Fitting a Minibinder to Antibiotic Biosynthesis Monooxygenase

A protein surface that mixes hydrocarbon with charge poses two problems at once. A binder must cover the nonpolar side chains closely enough to exclude water, while leaving each neighboring polar group either solvated or paired. The largely helical site considered here, on antibiotic biosynthesis monooxygenase, is such a surface, with valines and phenylalanines lying among acidic and basic residues.

The target sequence is: MISIGLYYDVIPGKEKEFEEVFNAVRSSLEGSKGFVSAILYRRVDKPNSYLIYSEWESLEDFKEFTRSRPFRDVTSNGRKILERTPYNKVYQLLNASDEG

The starting binder, 88 residues long, is: SEETLSEAMKSLSPDLRVAIAFLAVAAYLPRNPGISEEELDKVGAKLVKKAIGKDREALEKVKEYYKKNAKEFRLTDKFLKLLEKEMN

Here is the predicted structure of the unmutated complex.
Amino acid sequence: MISIGLYYDVIPGKEKEFEEVFNAVRSSLEGSKGFVSAILYRRVDKPNSYLIYSEWESLEDFKEFTRSRPFRDVTSNGRKILERTPYNKVYQLLNASDEG
Amino acid sequence: SEETLSEAMKSLSPDLRVAIAFLAVAAYLPRNPGISEEELDKVGAKLVKKAIGKDREALEKVKEYYKKNAKEFRLTDKFLKLLEKEMN
Repeated sequence: MISIGLYYDVIPGKEKEFEEVFNAVRSSLEGSKGFVSAILYRRVDKPNSYLIYSEWESLEDFKEFTRSRPFRDVTSNGRKILERTPYNKVYQLLNASDEG
Repeated sequence: SEETLSEAMKSLSPDLRVAIAFLAVAAYLPRNPGISEEELDKVGAKLVKKAIGKDREALEKVKEYYKKNAKEFRLTDKFLKLLEKEMN
């Protein structure tokens, strides 16, 4: 299991539109191969800054999804409501409970 | 409902709605690898109709998107005929 953080700075005033895009994309992904979950977070101290925290069965599943033409088109059209190009971070859960 | 989702998406640009519509098709196919061509055309038409509703400008953009990207979805021209039928 791998976690992906996707970071977005939304143009002030376009936050509702961004949230609607997130909900539509998450609905499209429900039940798809390799997708586990996605949660949208907003910074309290910078309310146009968002994090989409998603979980995937593998990094390969996430990469395959991001290479799809529809996803590329969603991100290129969605760029119009962002202050800057979004970025991502890949997180890996450490095995904290693995001592005998 | 279908109509409620399509109305919520009306605030989004037609290009974005079309891209999201085909994202749903792309997400569906790996879950259903044995699906027949005929069944996929039917499901694809319903998924795309859910995203664009009765918006005729979006329909023209769907046709353009399909023509440019058809190989990625395993959809055939029957998909477009079924979609137009779903919109009437």

All structures and binding outcomes here are computed predictions, with no laboratory measurement behind them. Each candidate is made by editing the parent, the best binder so far, and is compared with it. Edited positions always belong to the binder.

The first candidate carries L to Y at position 12 and N to R at position 69, and is predicted to bind far less well than the parent. In the parent, the binder's loop residue L12 rests against target E17 and V21, while binder N69, in helix 4, only grazes target R69. The candidate has no reliably modelled binding arrangement, so its contacts cannot be read. Tyrosine may crowd the loop, or the two arginines may repel each other.

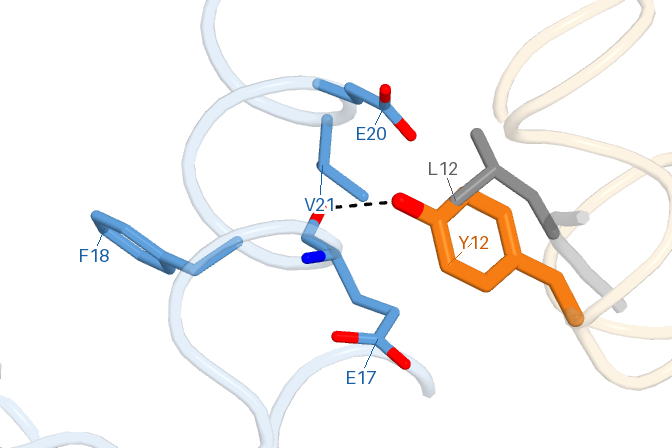
L to Y at position 12, with the old side chain in gray, the new one in orange, and target E17, F18, E20 and V21 in blue. Only one of the repeated predictions is pictured each time, with dashes for its possible hydrogen bonds; some don't hold up in repeat predictions, and the text doesn't count them.

With F to V at position 22 and R to Y at position 31, predicted binding is much worse than the parent's. Both positions lie in helix 2, where binder F22 meets target P70 and binder R31 lies against target G31 and S32, hydrogen bonding to the glycine backbone. No dependable complex emerges for the candidate. Valine's shorter reach and tyrosine's rigid ring are both plausible causes.

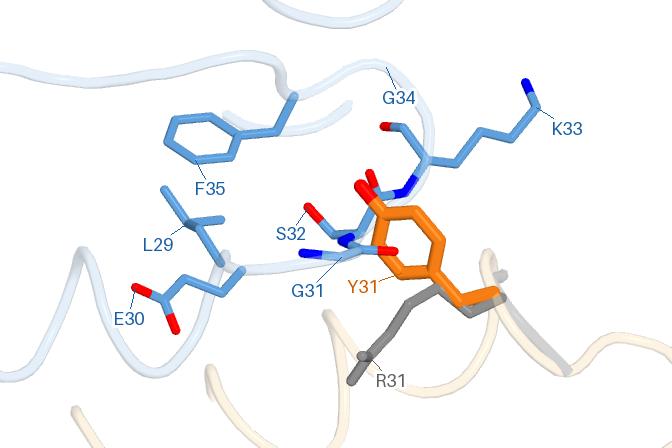
R to Y at position 31, with the candidate laid onto the parent's pose, near target residues L29 through F35.

The candidate with P to R at position 30 is a stronger predicted binder than the parent. Binder P30, in helix 2, touches target K33 but cannot donate a hydrogen bond. Arginine forms hydrogen bonds to target S32 and the backbone of target S28. The whole binder also shifts: its S11 trades target E20 for E17, and its F22 leaves target P70. The gain belongs to this single edit, probably through both the new bonds and the repositioning. This candidate becomes the parent.

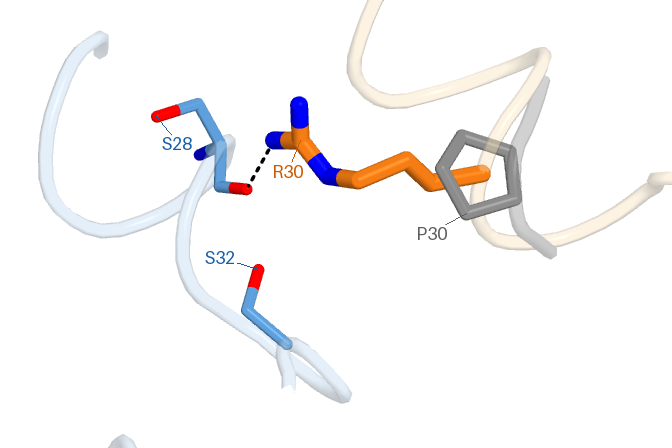
P to R at position 30, with the old binder laid onto the new pose, beside target S28 and S32.

The expected effect of L to M at position 23 with Y to W at position 65 is to reduce binding sharply. Binder L23, in helix 2, sits among target V25, S28, P70 and F71, and methionine adds target F65 and V74. In helix 4, tryptophan keeps the tyrosine's hydrogen bond to target D73 but no longer packs against it. These contacts do not readily explain so large a loss, and they show that touching more residues need not mean fitting better.

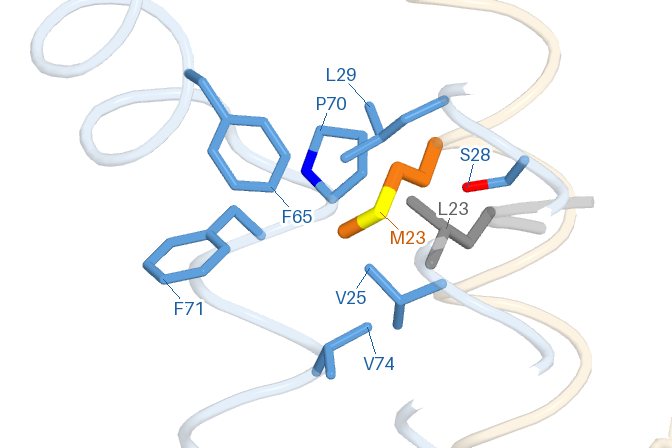
L to M at position 23, among target V25, S28, F65, P70, F71 and V74.

Built from the parent with A to P at position 19 and A to H at position 26, the next candidate is predicted to be much the stronger binder. Both edits fall in helix 2. Proline keeps the alanine's contacts with target D73 and V74. Binder A26 scarcely reaches target P70, whereas histidine lies against target S68 and P70 and hydrogen bonds to target E64. Elsewhere, the backbone of binder D15 gains a hydrogen bond to target N77. Histidine's reach is an attractive explanation, but proline may also help by restraining the early part of the helix. Both edits are carried forward.

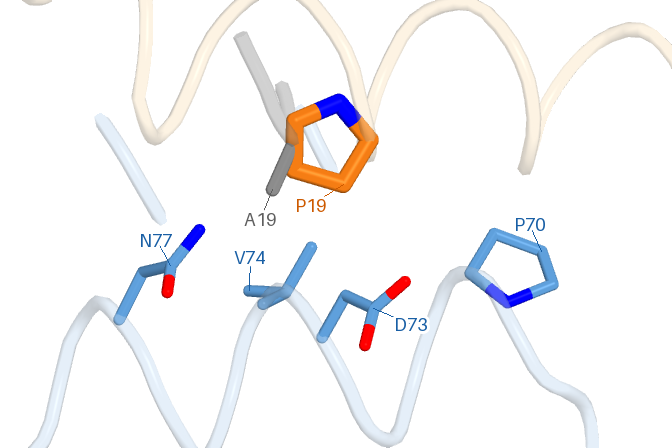
A to P at position 19, beside target P70, D73, V74 and N77.

Together, L to M at position 16 and I to H at position 20 make modelled binding far worse. In the parent's helix 2, L16 touches target N77, and I20 nestles against target A24, V25 and V74. The candidate cannot be placed on the target with confidence. Putting a polar imidazole on that hydrocarbon patch is a likely cost, though methionine may contribute.

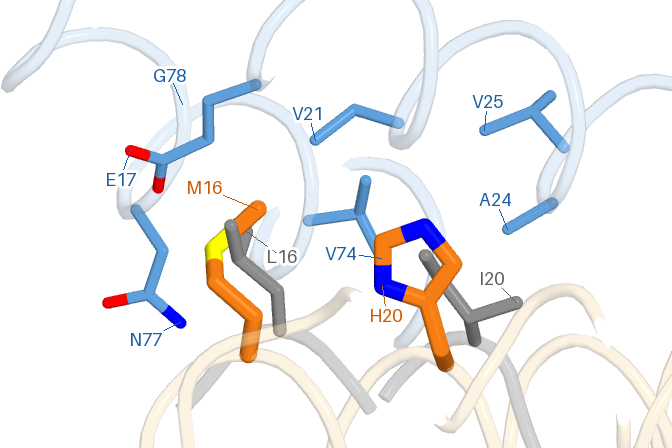
L to M at position 16 and I to H at position 20, near target V21, A24, V25, V74 and N77.

A candidate carrying only L to F at position 12 falls far short of the parent in predicted binding. Either side chain contacts target E20 and V21, but with phenylalanine, binder L16, I20 and A24 lose their respective contacts with target N77, V25 and S28. Although other contacts form, the inference is that a bulky ring in this loop disturbs the seating of helix 2.

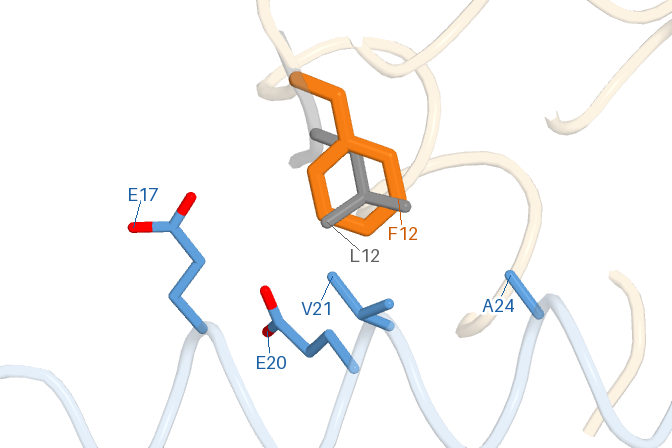
L to F at position 12, beside target E17, E20, V21 and A24.

For L to I at position 23 with E to V at position 72, computed binding is about equal to the parent's. Isoleucine retains target S28, F65 and P70 and adds V25, L29 and F71. In helix 4, valine gives up most of the glutamate's contact with target R69. The edits may each be neutral, or they may cancel. The parent is retained.

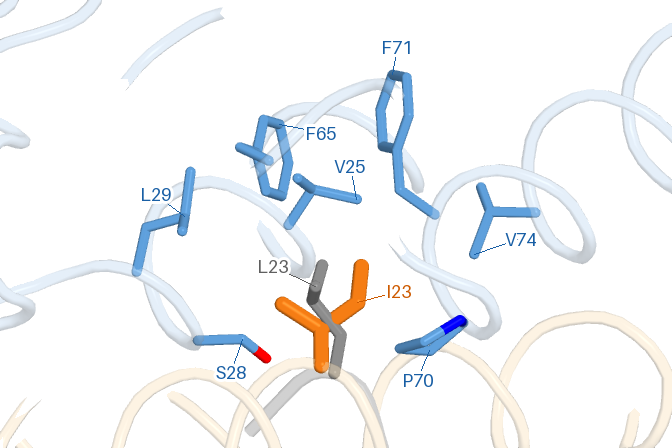
L to I at position 23, among target V25, S28, L29, F65, P70 and F71.

The candidate with L to W at position 16 and R to Q at position 31 is predicted to bind more strongly than the parent. Where leucine meets only target N77, tryptophan spreads across target V21, V74, N77, G78 and I81 and hydrogen bonds to target E17. An indole, with its broad nonpolar face and NH donor, seems well suited to this mixed surface. Glutamine keeps the contact with target G31 and adds a hydrogen bond to the backbone of target K33, so it may share the credit. Both edits enter the parent.

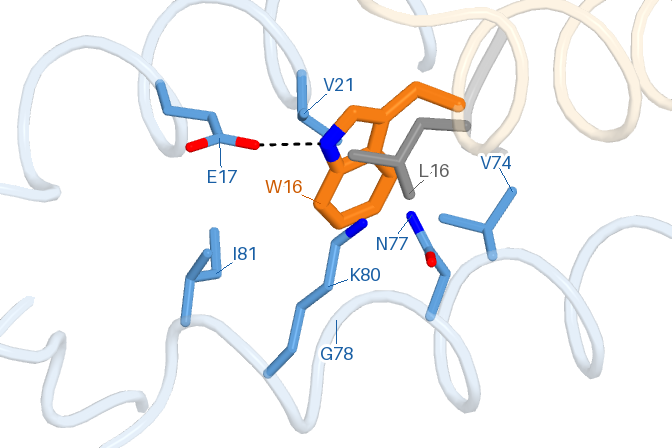
L to W at position 16, among target E17, V21, V74, N77, G78 and I81.

What H to Y at position 26 does to predicted binding is essentially nothing. Histidine hydrogen bonds to target E64 and touches target S68. Tyrosine bonds to that glutamate's backbone instead and touches both target S68 and P70. Either polar ring appears to serve, and the parent keeps histidine.

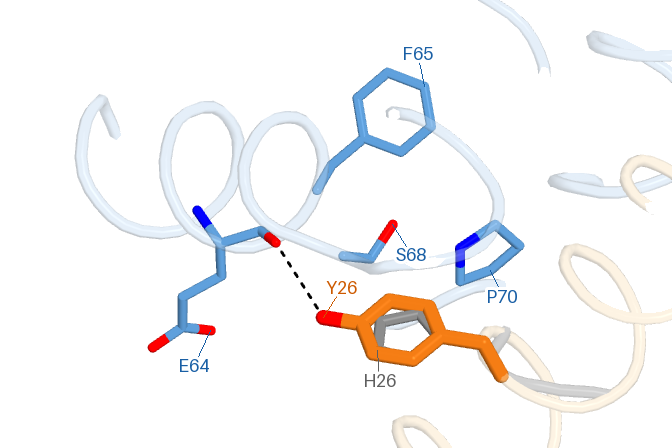
H to Y at position 26, beside target E64, F65, S68 and P70.

Made with W to N at position 16 and E to L at position 72, the next candidate is expected to be a weaker binder than the parent. The small asparagine only brushes target E17, V21 and N77, giving up the indole's packing and hydrogen bond. Leucine still touches target R69 but loses the hydrogen bond that binder E72 makes to its backbone. Either loss could matter.

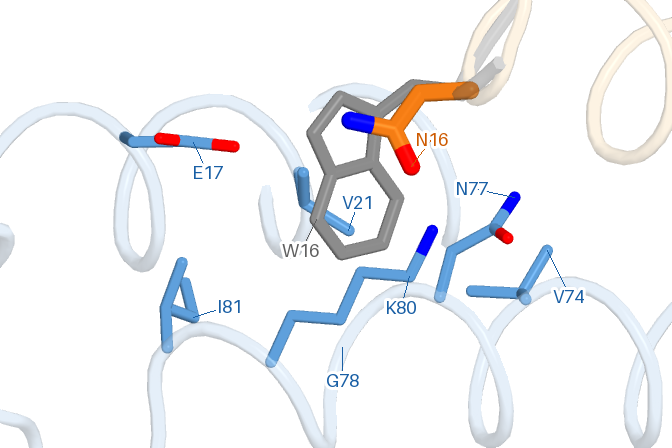
W to N at position 16, with target E17, V21, V74, N77 and I81.

Combining W to F at position 16 with R to Q at position 30 makes computed binding much worse. Phenylalanine keeps target V21, N77 and G78, but loses target V74, I81 and the hydrogen bond to E17. In the current parent, binder R30 forms salt bridges with target D61 and E64. Neutral glutamine cannot replace these and hardly reaches the target, so lost charge pairing probably compounds the loss of ring surface.

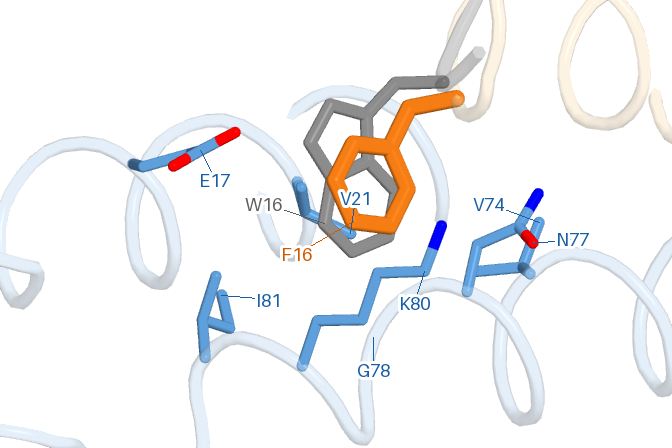
W to F at position 16, among target E17, V21, V74, N77, G78 and I81.

A candidate carrying W to F at position 16 with Q to R at position 31 underperforms the parent in modelled binding. Phenylalanine here covers most of the tryptophan's partners, but again misses target I81 and the hydrogen bond to target E17. Arginine loses the glutamine's bond to the backbone of target K33. The preceding candidate shares the phenylalanine and falls further, which suggests that replacing binder R30 costs more than replacing binder Q31.

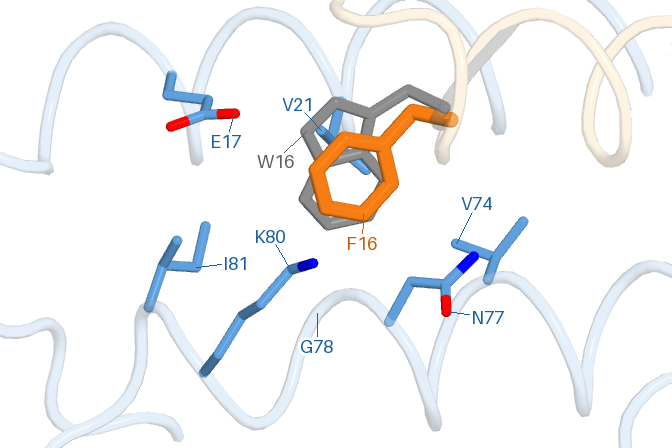
W to F at position 16, with target E17, V21, V74, N77, K80 and I81 nearby.

With I to Q at position 20 and A to H at position 27, predicted binding is far below the parent's. Binder I20 covers target A24 and V25, while binder A27, also in helix 2, lightly touches target S28, L29 and S32. The candidate yields no trustworthy complex. A polar group at position 20 again accompanies a large loss, although histidine may also be too big for position 27.

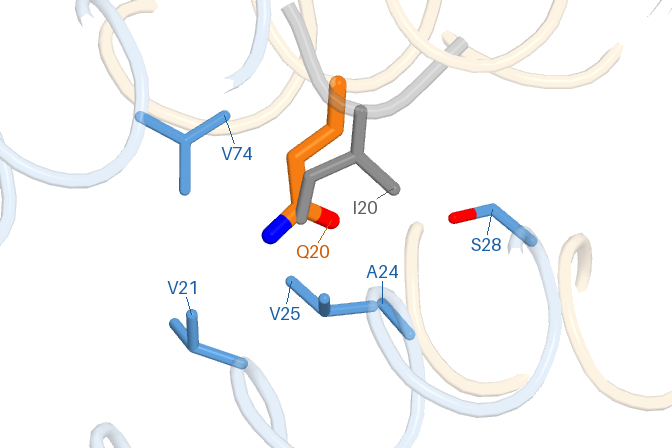
I to Q at position 20, near target V21, A24, V25, S28 and V74.

The candidate with P to T at position 19 and R to N at position 30 is a weaker predicted binder than the parent. Threonine stays against target D73 and trades contact with target V74 for a hydrogen bond to target N77. Asparagine, short and uncharged, forfeits the salt bridges to target D61 and E64. The result fits a role for arginine's charge and length, without isolating it.

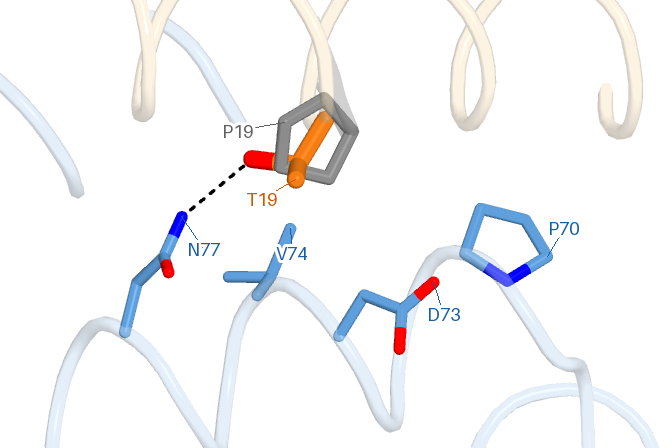
P to T at position 19, beside target P70, D73, V74 and N77.

The computed effect of E to D at position 2 with L to Y at position 12 is to reduce binding. Binder E2, in a loop, lies near the like-charged target E30, whereas aspartate makes no lasting contact. Tyrosine touches target E17 and hydrogen bonds to target E20, but abandons the leucine's nonpolar partner, target V21. Because easing a repulsion should do little harm, the tyrosine is the likelier cause.

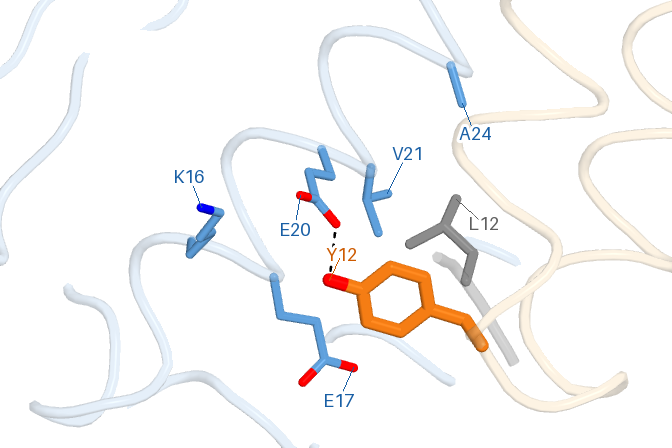
L to Y at position 12, near target K16, E17, E20, V21 and A24.

The best design overall is therefore the standing parent, which differs from the start in having W16, P19, H26, R30 and Q31. It is predicted to bind far better than the starting binder, and its interface is modelled with confidence.

Its sequence is: SEETLSEAMKSLSPDWRVPIAFLAVHAYLRQNPGISEEELDKVGAKLVKKAIGKDREALEKVKEYYKKNAKEFRLTDKFLKLLEKEMN

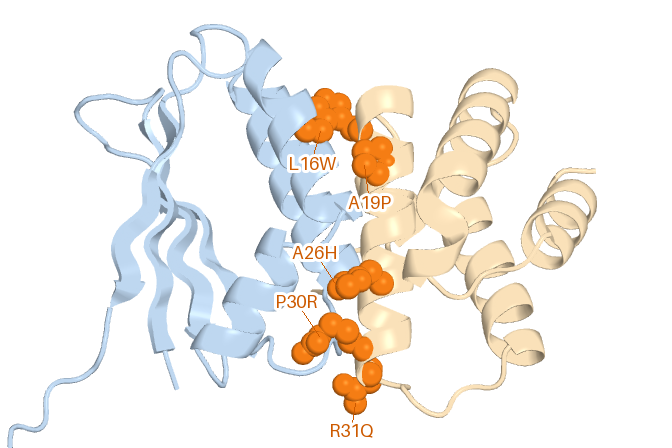
The whole final complex, with the target in pale blue, the binder in pale orange, and side chains that differ from the start as orange spheres.

Against this target, the predictions favor a binder whose helix 2 presents a nonpolar center flanked by polar partners. At the center, binder W16 spans target V21, V74 and I81 while bonding to target E17, binder P19 meets target D73 and V74, and binder I20 covers target A24 and V25. Position 23 suits a branched aliphatic side chain, leucine or apparently isoleucine, against target F65 and P70. Farther along, the favored choices are histidine or tyrosine at 26, arginine at 30 facing target D61 and E64, and glutamine at 31 bonding to the target backbone. Outside this helix, binder L12 covers target V21, and binder Y65 bonds to target D73.

The predictions argue most directly against an aromatic ring at position 12. On the evidence of paired edits, they also disfavor polar residues at 20, smaller replacements for tryptophan at 16, neutral amides at 30, and methionine at 23 combined with tryptophan at 65.